Minibinder designs against a DUF370 domain-containing protein

The target is a bacterial DUF370 domain-containing protein.

Target sequence: MMYIDLEVKTALIVHGFDENNQEIVERVQETDYVRKLISIDRIQSISKQYLLVTSSHGRMMYWEYNCSIDELKQLLHRNSLMIN

Starting binder: SSEELLSDIIHVLEMLKEIVPENLAKLVRKAIRRIEDAKRKHPAGEGVRLARKILQEFRAEIKKKPVENQDYKDNVLEVADELLAAAEAQIASM

In silico complex, binder last:
Amino acid sequence: MMYIDLEVKTALIVHGFDENNQEIVERVQETDYVRKLISIDRIQSISKQYLLVTSSHGRMMYWEYNCSIDELKQLLHRNSLMIN
Amino acid sequence: SSEELLSDIIHVLEMLKEIVPENLAKLVRKAIRRIEDAKRKHPAGEGVRLARKILQEFRAEIKKKPVENQDYKDNVLEVADELLAAAEAQIASM
Repeated sequence: MMYIDLEVKTALIVHGFDENNQEIVERVQETDYVRKLISIDRIQSISKQYLLVTSSHGRMMYWEYNCSIDELKQLLHRNSLMIN
Repeated sequence: SSEELLSDIIHVLEMLKEIVPENLAKLVRKAIRRIEDAKRKHPAGEGVRLARKILQEFRAEIKKKPVENQDYKDNVLEVADELLAAAEAQIASM
């Protein structure tokens, strides 16, 4: 059971997909990072800009994270897991 | 294994304790101590059943606690739900 400690904020909320299978997203205007303990099982993908996560209610969200992708990869390596 | 799960639950709660406000951290420390006691005093399977009960009580205590920043409470409850799900899965496999 693996968790990471990361400062994040919600950037996009996925509300579903259109008829062309493109994401229907809402941009969120959150201004502050919040430190959270995040289950690695909920992380679907990482990019330079975003962490794609599922919430406990099954909704998909893109979170901004307050470190570089290299630092995030190092954090995931310390927990014996690399996503992507 | 049940023994590994108990150790994992304690480890996650130790990490959680370090990032939450003191009023929530006090409840996290209480849960850790109770689960450590259960792990020490009982066979691992019974320890997991006790840990499930302790986590249910912990979740209820957290829900009642007023906090200035709800994000911390939401994260604690999310973690508690994930740990409960893991305990339930272990119990179902016994």

All structures and binding outcomes here are computed predictions, untested by experiment.

1. What happens to binding with D8G, D71E and A86V? Binder Asp8 packs on target Met1, Ala86 grazes it, and Asp71 rests on target Val34. Predicted binding goes up, making this the parent, the design to beat. Gly8 nearly loses Met1, but Val86 and binder Val12 now pack on it, while Glu71 adds a salt bridge to target Lys36. Longer reach and extra hydrophobic contact may both contribute.

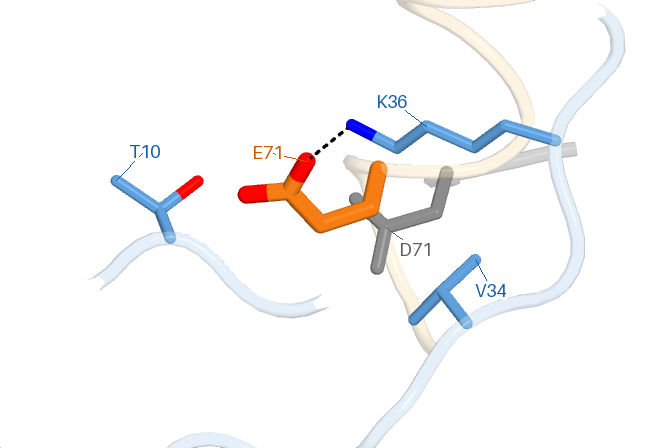
D71E beside target Thr10, Val34 and Lys36, with the old side chain gray, the new one orange and target residues blue. Here and below, any dashes link polar atoms that lie close in one sampled model; only those that persist from model to model count as bonds in the text.

2. Are L5Y, E71Q and N75S harmful or helpful? Leu5 grazes target Met1, Glu71 pairs with target Lys36, and Asn75 packs on Lys36 and hydrogen-bonds to the target's Leu37 backbone. Harmful, the prediction suggests. Tyr5 still only grazes Met1, neutral Gln71 loses the salt bridge, and shorter Ser75 loses the hydrogen bond. Either loss could be responsible.

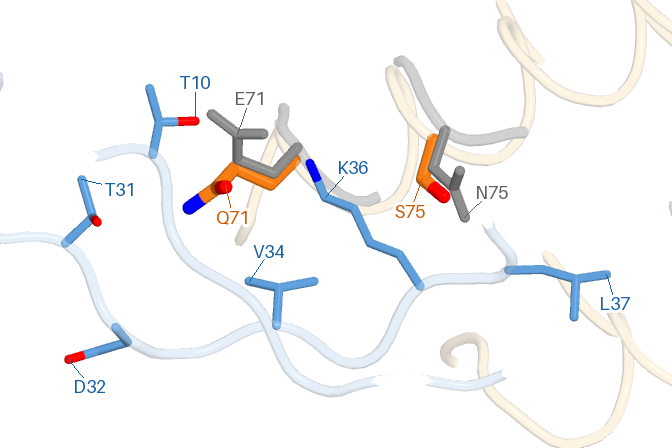
E71Q and N75S near target Val34, Lys36 and Leu37.

3. Can the E82D variant out-bind the parent? Glu82 hydrogen-bonds to target Tyr3, forms a salt bridge with target Arg42, and packs on both. No, it is predicted to tie, so the parent stays. Asp82 keeps both polar links but sheds the packing, and binder Val12 loses target Met1. The acidic group seems to matter more than its reach.

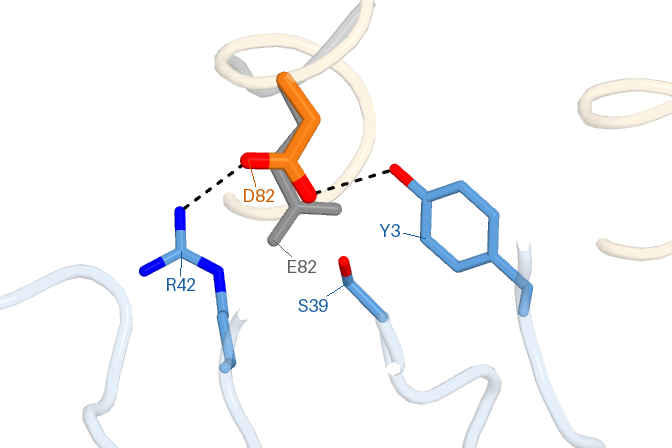
E82D near target Tyr3, Ser39 and Arg42.

4. Which way does affinity move with L5F, I9M, E71K and L83N? Leu5, Ile9 and Leu83 touch target Met1 to varying degrees, Leu83 also grazes target Tyr3, and Glu71 pairs with target Lys36. Downward, as modelled. Phe5 and Met9 make no steady contact, binder Val12 loses Met1, and Lys71 trades Lys36 for target Glu30. Asn83 packs on Met1 and hydrogen-bonds to Tyr3, but this apparently cannot offset the thinner hydrophobic cover or the positive charge near Lys36.

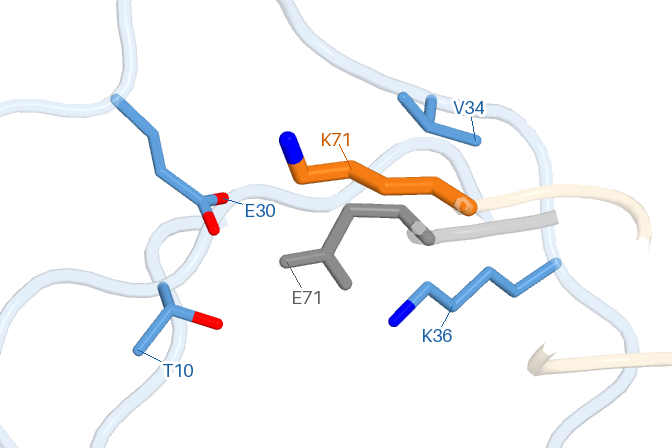
E71K among target Glu30, Val34 and Lys36.

5. How would you predict H11E, A60E, K65A and E82D shift affinity? His11, Ala60 and Lys65 have no steady target contact, while Glu82 links target Tyr3 and Arg42. In neither direction; affinity is likely about unchanged. The first three positions stay off the interface, and Asp82 keeps both links. Binder Asp81 gains a hydrogen bond to target Ser56, with no evident benefit, and the parent stays.

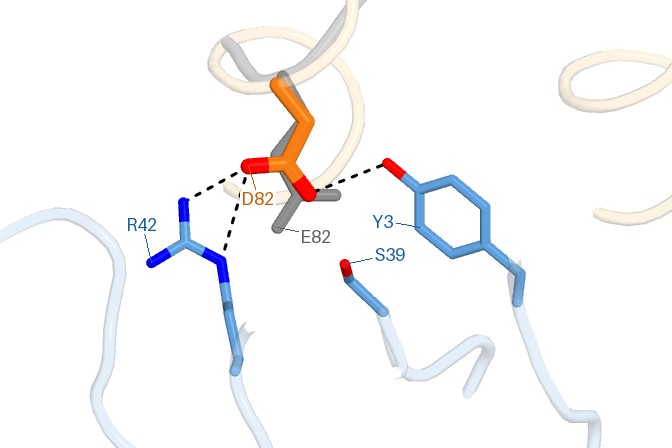
E82D with target Tyr3, Ser39 and Arg42.

6. Do L5I, V12L and L16W make the binder stick better? In helix 1, Leu5 grazes target Met1, Val12 packs on target Met1 and Tyr3, and Leu16 on target Leu37. No, predicted binding is far worse. No reliable bound structure emerges, so new contacts are unknown. The larger Leu12 and Trp16 may crowd a snug hydrophobic face.

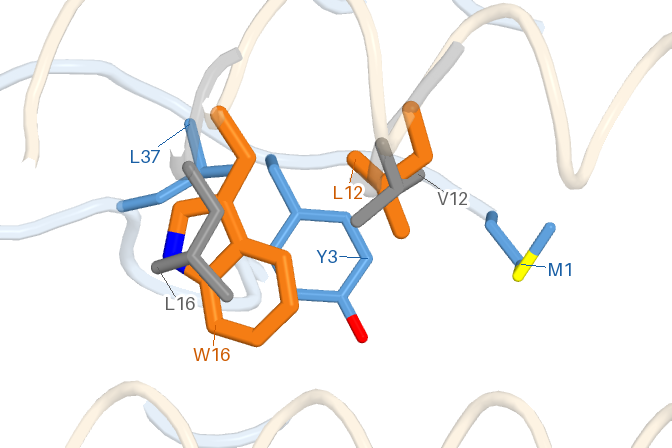
V12L and L16W near target Met1, Tyr3 and Leu37.

7. What happens to binding with I9F, V12P, E78D and V79E? Ile9 and Val12 contact target Met1, Val12 and Val79 contact target Tyr3, and Glu78 pairs with target Arg42. It likely drops sharply. The binder's placement becomes uncertain. Proline may disrupt helix 1, and Glu79 may bury a charge, though neither is tested alone.

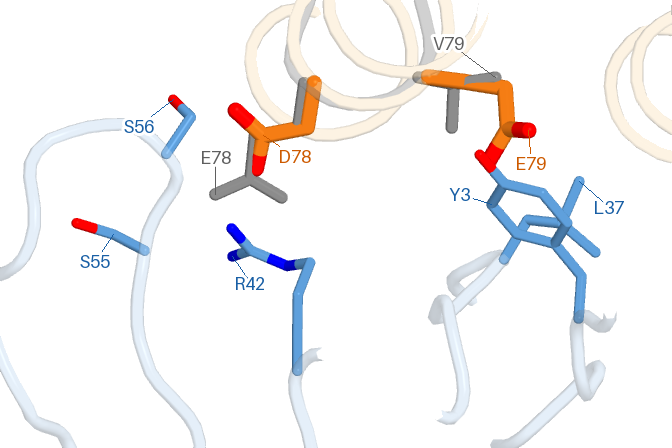
E78D and V79E, overlaid on the parent's pose, near target Tyr3, Leu37 and Arg42.

8. Is L16I harmful or helpful? Leu16 packs against target Leu37. Neither, by prediction, and the parent is kept. Ile16 holds the same contact, although binder Val12 loses target Met1. A hydrophobic side chain of equal size apparently serves about as well.

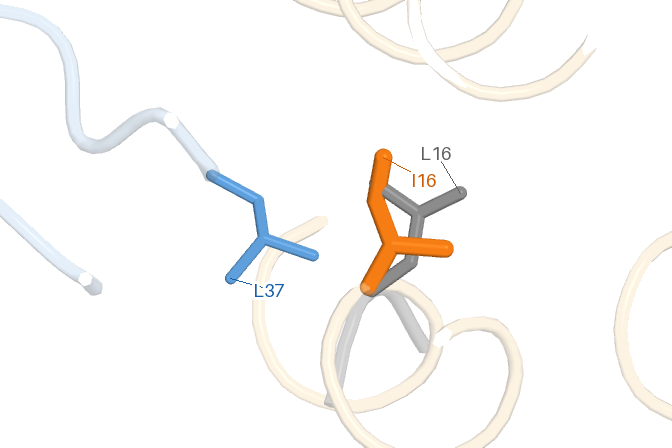
L16I against target Leu37.

9. Can a design with L5E, I19F and E82I out-bind the parent? Leu5 brushes target Met1, Ile19 lies on target Arg35, Lys36 and Leu37, and Glu82 links target Tyr3 and Arg42. No, it is predicted to fall far short. No trustworthy complex results. Isoleucine cannot make the polar links of Glu82, and Phe19 may be too bulky against the target strand.

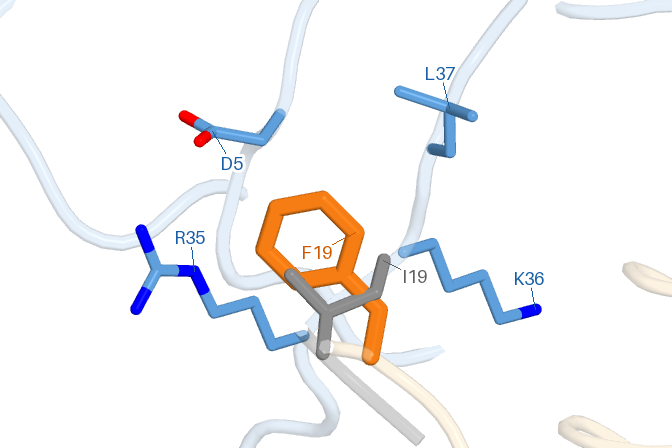
I19F near target Arg35, Lys36 and Leu37.

10. Which way does affinity move with I62T, K63E, E78A and E82D? Ile62 and Lys63, in helix 3, lack steady target contacts; Glu78 and Glu82 both pair with target Arg42, and Glu82 also bonds to target Tyr3. Upward, as computed, and this becomes the parent. Thr62 and Glu63 stay off the interface, Ala78 hydrogen-bonds to Arg42 through its backbone, Asp82 keeps both partners, and binder Asp81 bonds to target Ser56. Since E82D alone ties, the gain probably involves other mutations, perhaps by alanine letting helix 4 settle closer.

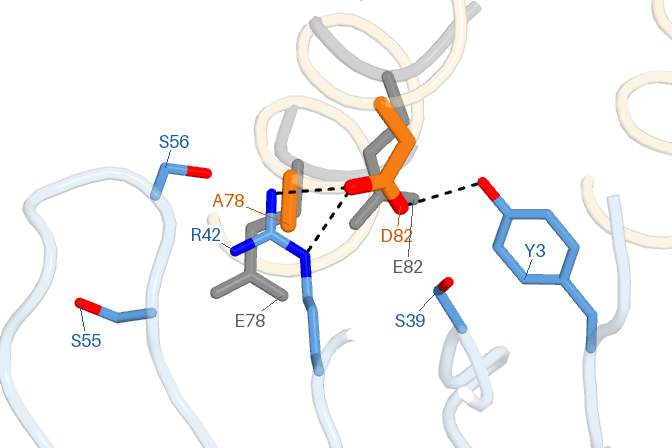
E82D and E78A near target Tyr3, Arg42 and Ser56.

11. How would you predict A78E shifts affinity? The backbone of Ala78 hydrogen-bonds to target Arg42. Downward; affinity likely drops. Glu78 packs on Arg42 and bonds to the target's Ser56 backbone, but loses alanine's hydrogen bond and forms no salt bridge. This single reversal supports keeping alanine, possibly because space is tight.

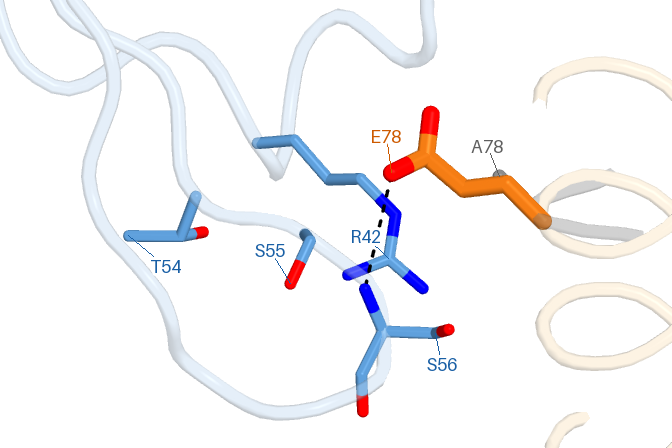
A78E near target Arg42, Ser55 and Ser56.

12. Does D81E make the binder stick better? Asp81 packs on target Ser56 and hydrogen-bonds to it. Yes, predicted binding improves, giving a new parent. Glu81 still packs on Ser56, and its extra carbon seemingly lets it reach target Arg42 for a salt bridge and the target's His57 backbone for a hydrogen bond. Elsewhere, binder Glu63 bonds to His57, Glu71 bonds to target Thr10, and Ala78 packs on Ser56.

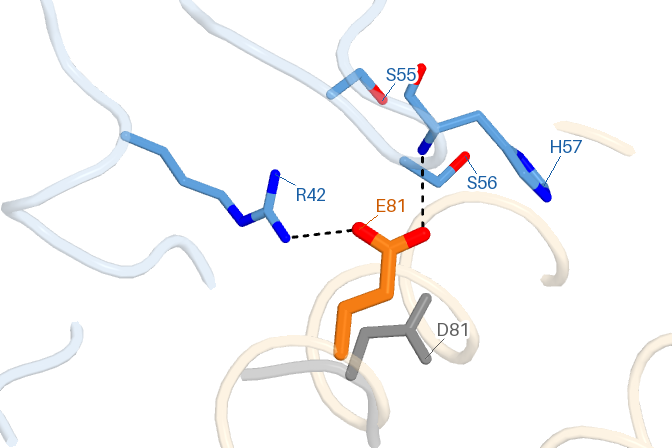
D81E among target Arg42, Ser56 and His57.

13. What happens to binding with V12F, D74Q, N75E and D82N? Val12 packs on target Tyr3, Asp74 pairs with target Arg59, Asn75 bonds to the target's Leu37 backbone, and Asp82 links Tyr3 and target Arg42. It likely falls steeply. The complex cannot be modelled with confidence. Neutral amides cannot keep the two salt bridges, Glu75 lacks asparagine's hydrogen-bond donor, and Phe12 may crowd Tyr3.

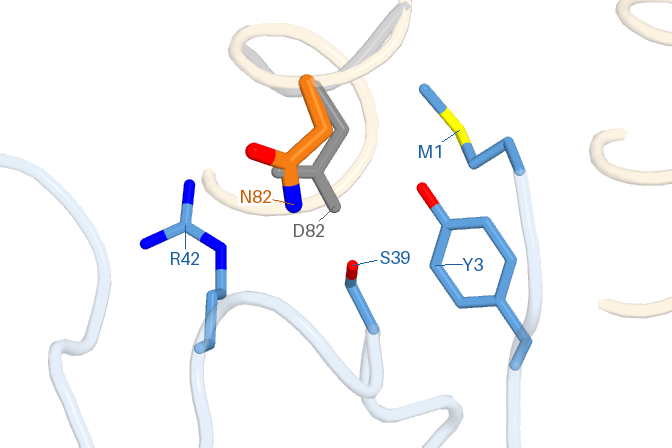
D82N, overlaid on the parent's pose, near target Tyr3, Ser39 and Arg42.

14. Are M15V, R59N and A78S harmful or helpful? Met15 packs on target Leu37, the binder's own Arg59 has no steady target contact, and Ala78 meets target Arg42 and Ser56. Very harmful, the prediction suggests. No dependable pose remains, and the contacts do not single out a cause. Short, branched Val15 might miss Leu37 or weaken its helix.

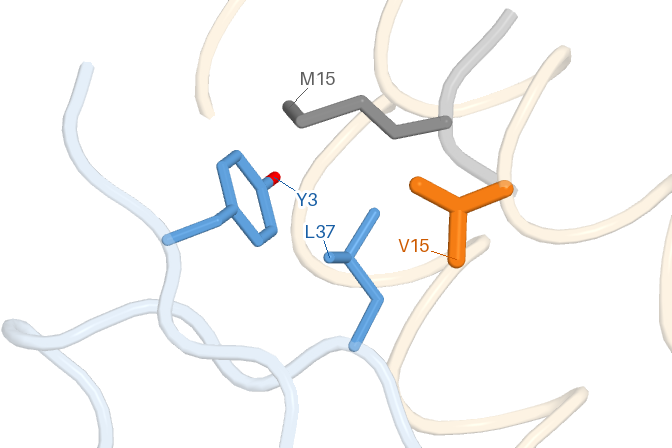
M15V, overlaid on the parent's pose, near target Tyr3 and Leu37.

15. Can a design with L16E, N75M and E81Y out-bind the parent? Leu16 packs on target Leu37, Asn75 bonds to that residue's backbone, and Glu81 engages target Arg42, Ser56 and His57. No, its predicted binding is much weaker. How it would dock is unclear. Glu16 brings charge to a hydrophobic contact, Met75 cannot replace asparagine's hydrogen bond, and Tyr81 cannot form a salt bridge; any could contribute.

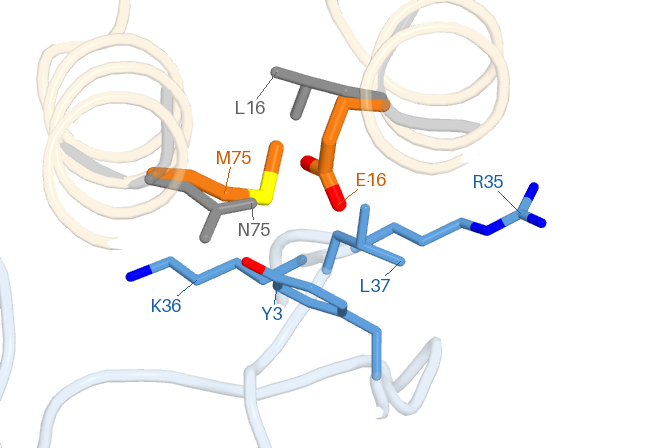
N75M and L16E, overlaid on the parent's pose, near target Lys36 and Leu37.

16. Which way does affinity move with V12E, N69D, Y72F and L83G? Val12 packs on target Tyr3, Leu83 on target Met1 and Tyr72 on target Val34, which Asn69, in a loop, only brushes. Far downward, as modelled. No convincing bound arrangement appears. Glu12 may put charge into the hydrophobic patch, while Gly83 removes a packing side chain and may loosen helix 4.

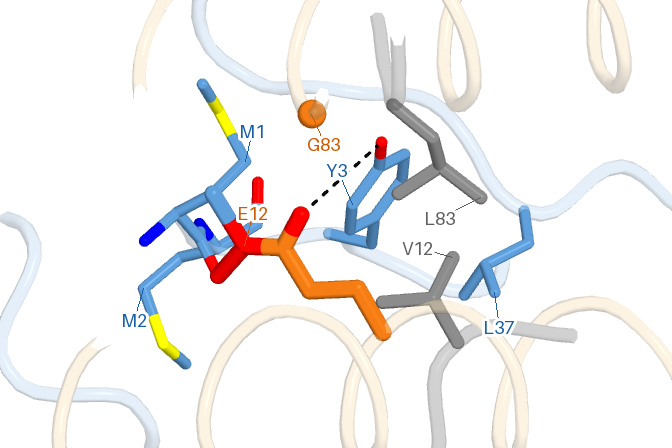
V12E and L83G near target Met1, Tyr3 and Leu37.

The best is design 12, predicted to bind far better than the start. It carries D8G, I62T, K63E, D71E, E78A, D81E, E82D and A86V.

Final binder: SSEELLSGIIHVLEMLKEIVPENLAKLVRKAIRRIEDAKRKHPAGEGVRLARKILQEFRAETEKKPVENQEYKDNVLAVAEDLLAVAEAQIASM

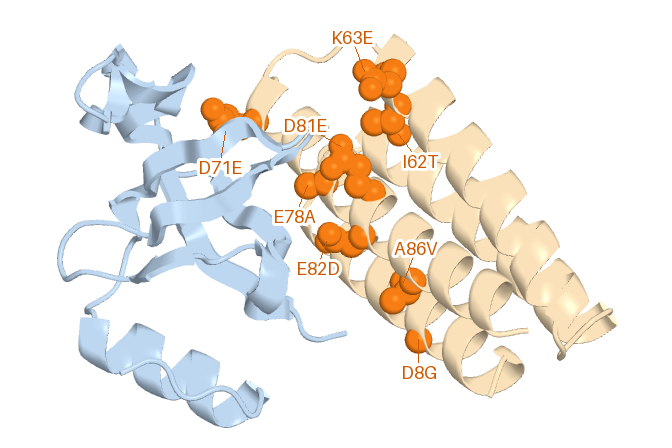
The final complex, with the target pale blue, the binder pale orange and side chains that differ from the start as orange spheres.

What does this target want? The predictions favor moderately sized hydrophobic side chains over target Met1, Tyr3 and the strand ending at Leu37: binder Val12, Met15, leucine or isoleucine at 16, Ile19, Leu83 and Val86, with Tyr72 on target Val34.

They also favor acids that reach the target's basic residues: binder Glu71 for Lys36, Asp74 for Arg59, and Glu81 plus either acid at 82 for Arg42. Binder Asn75 bonds to the target's Leu37 backbone and Glu63 to target His57, while position 78 does better as alanine than as glutamate.

The predictions argue against bulk, charge or proline at binder positions 12 and 16, and against removing those polar links, although these warnings rest on designs with several mutations at once.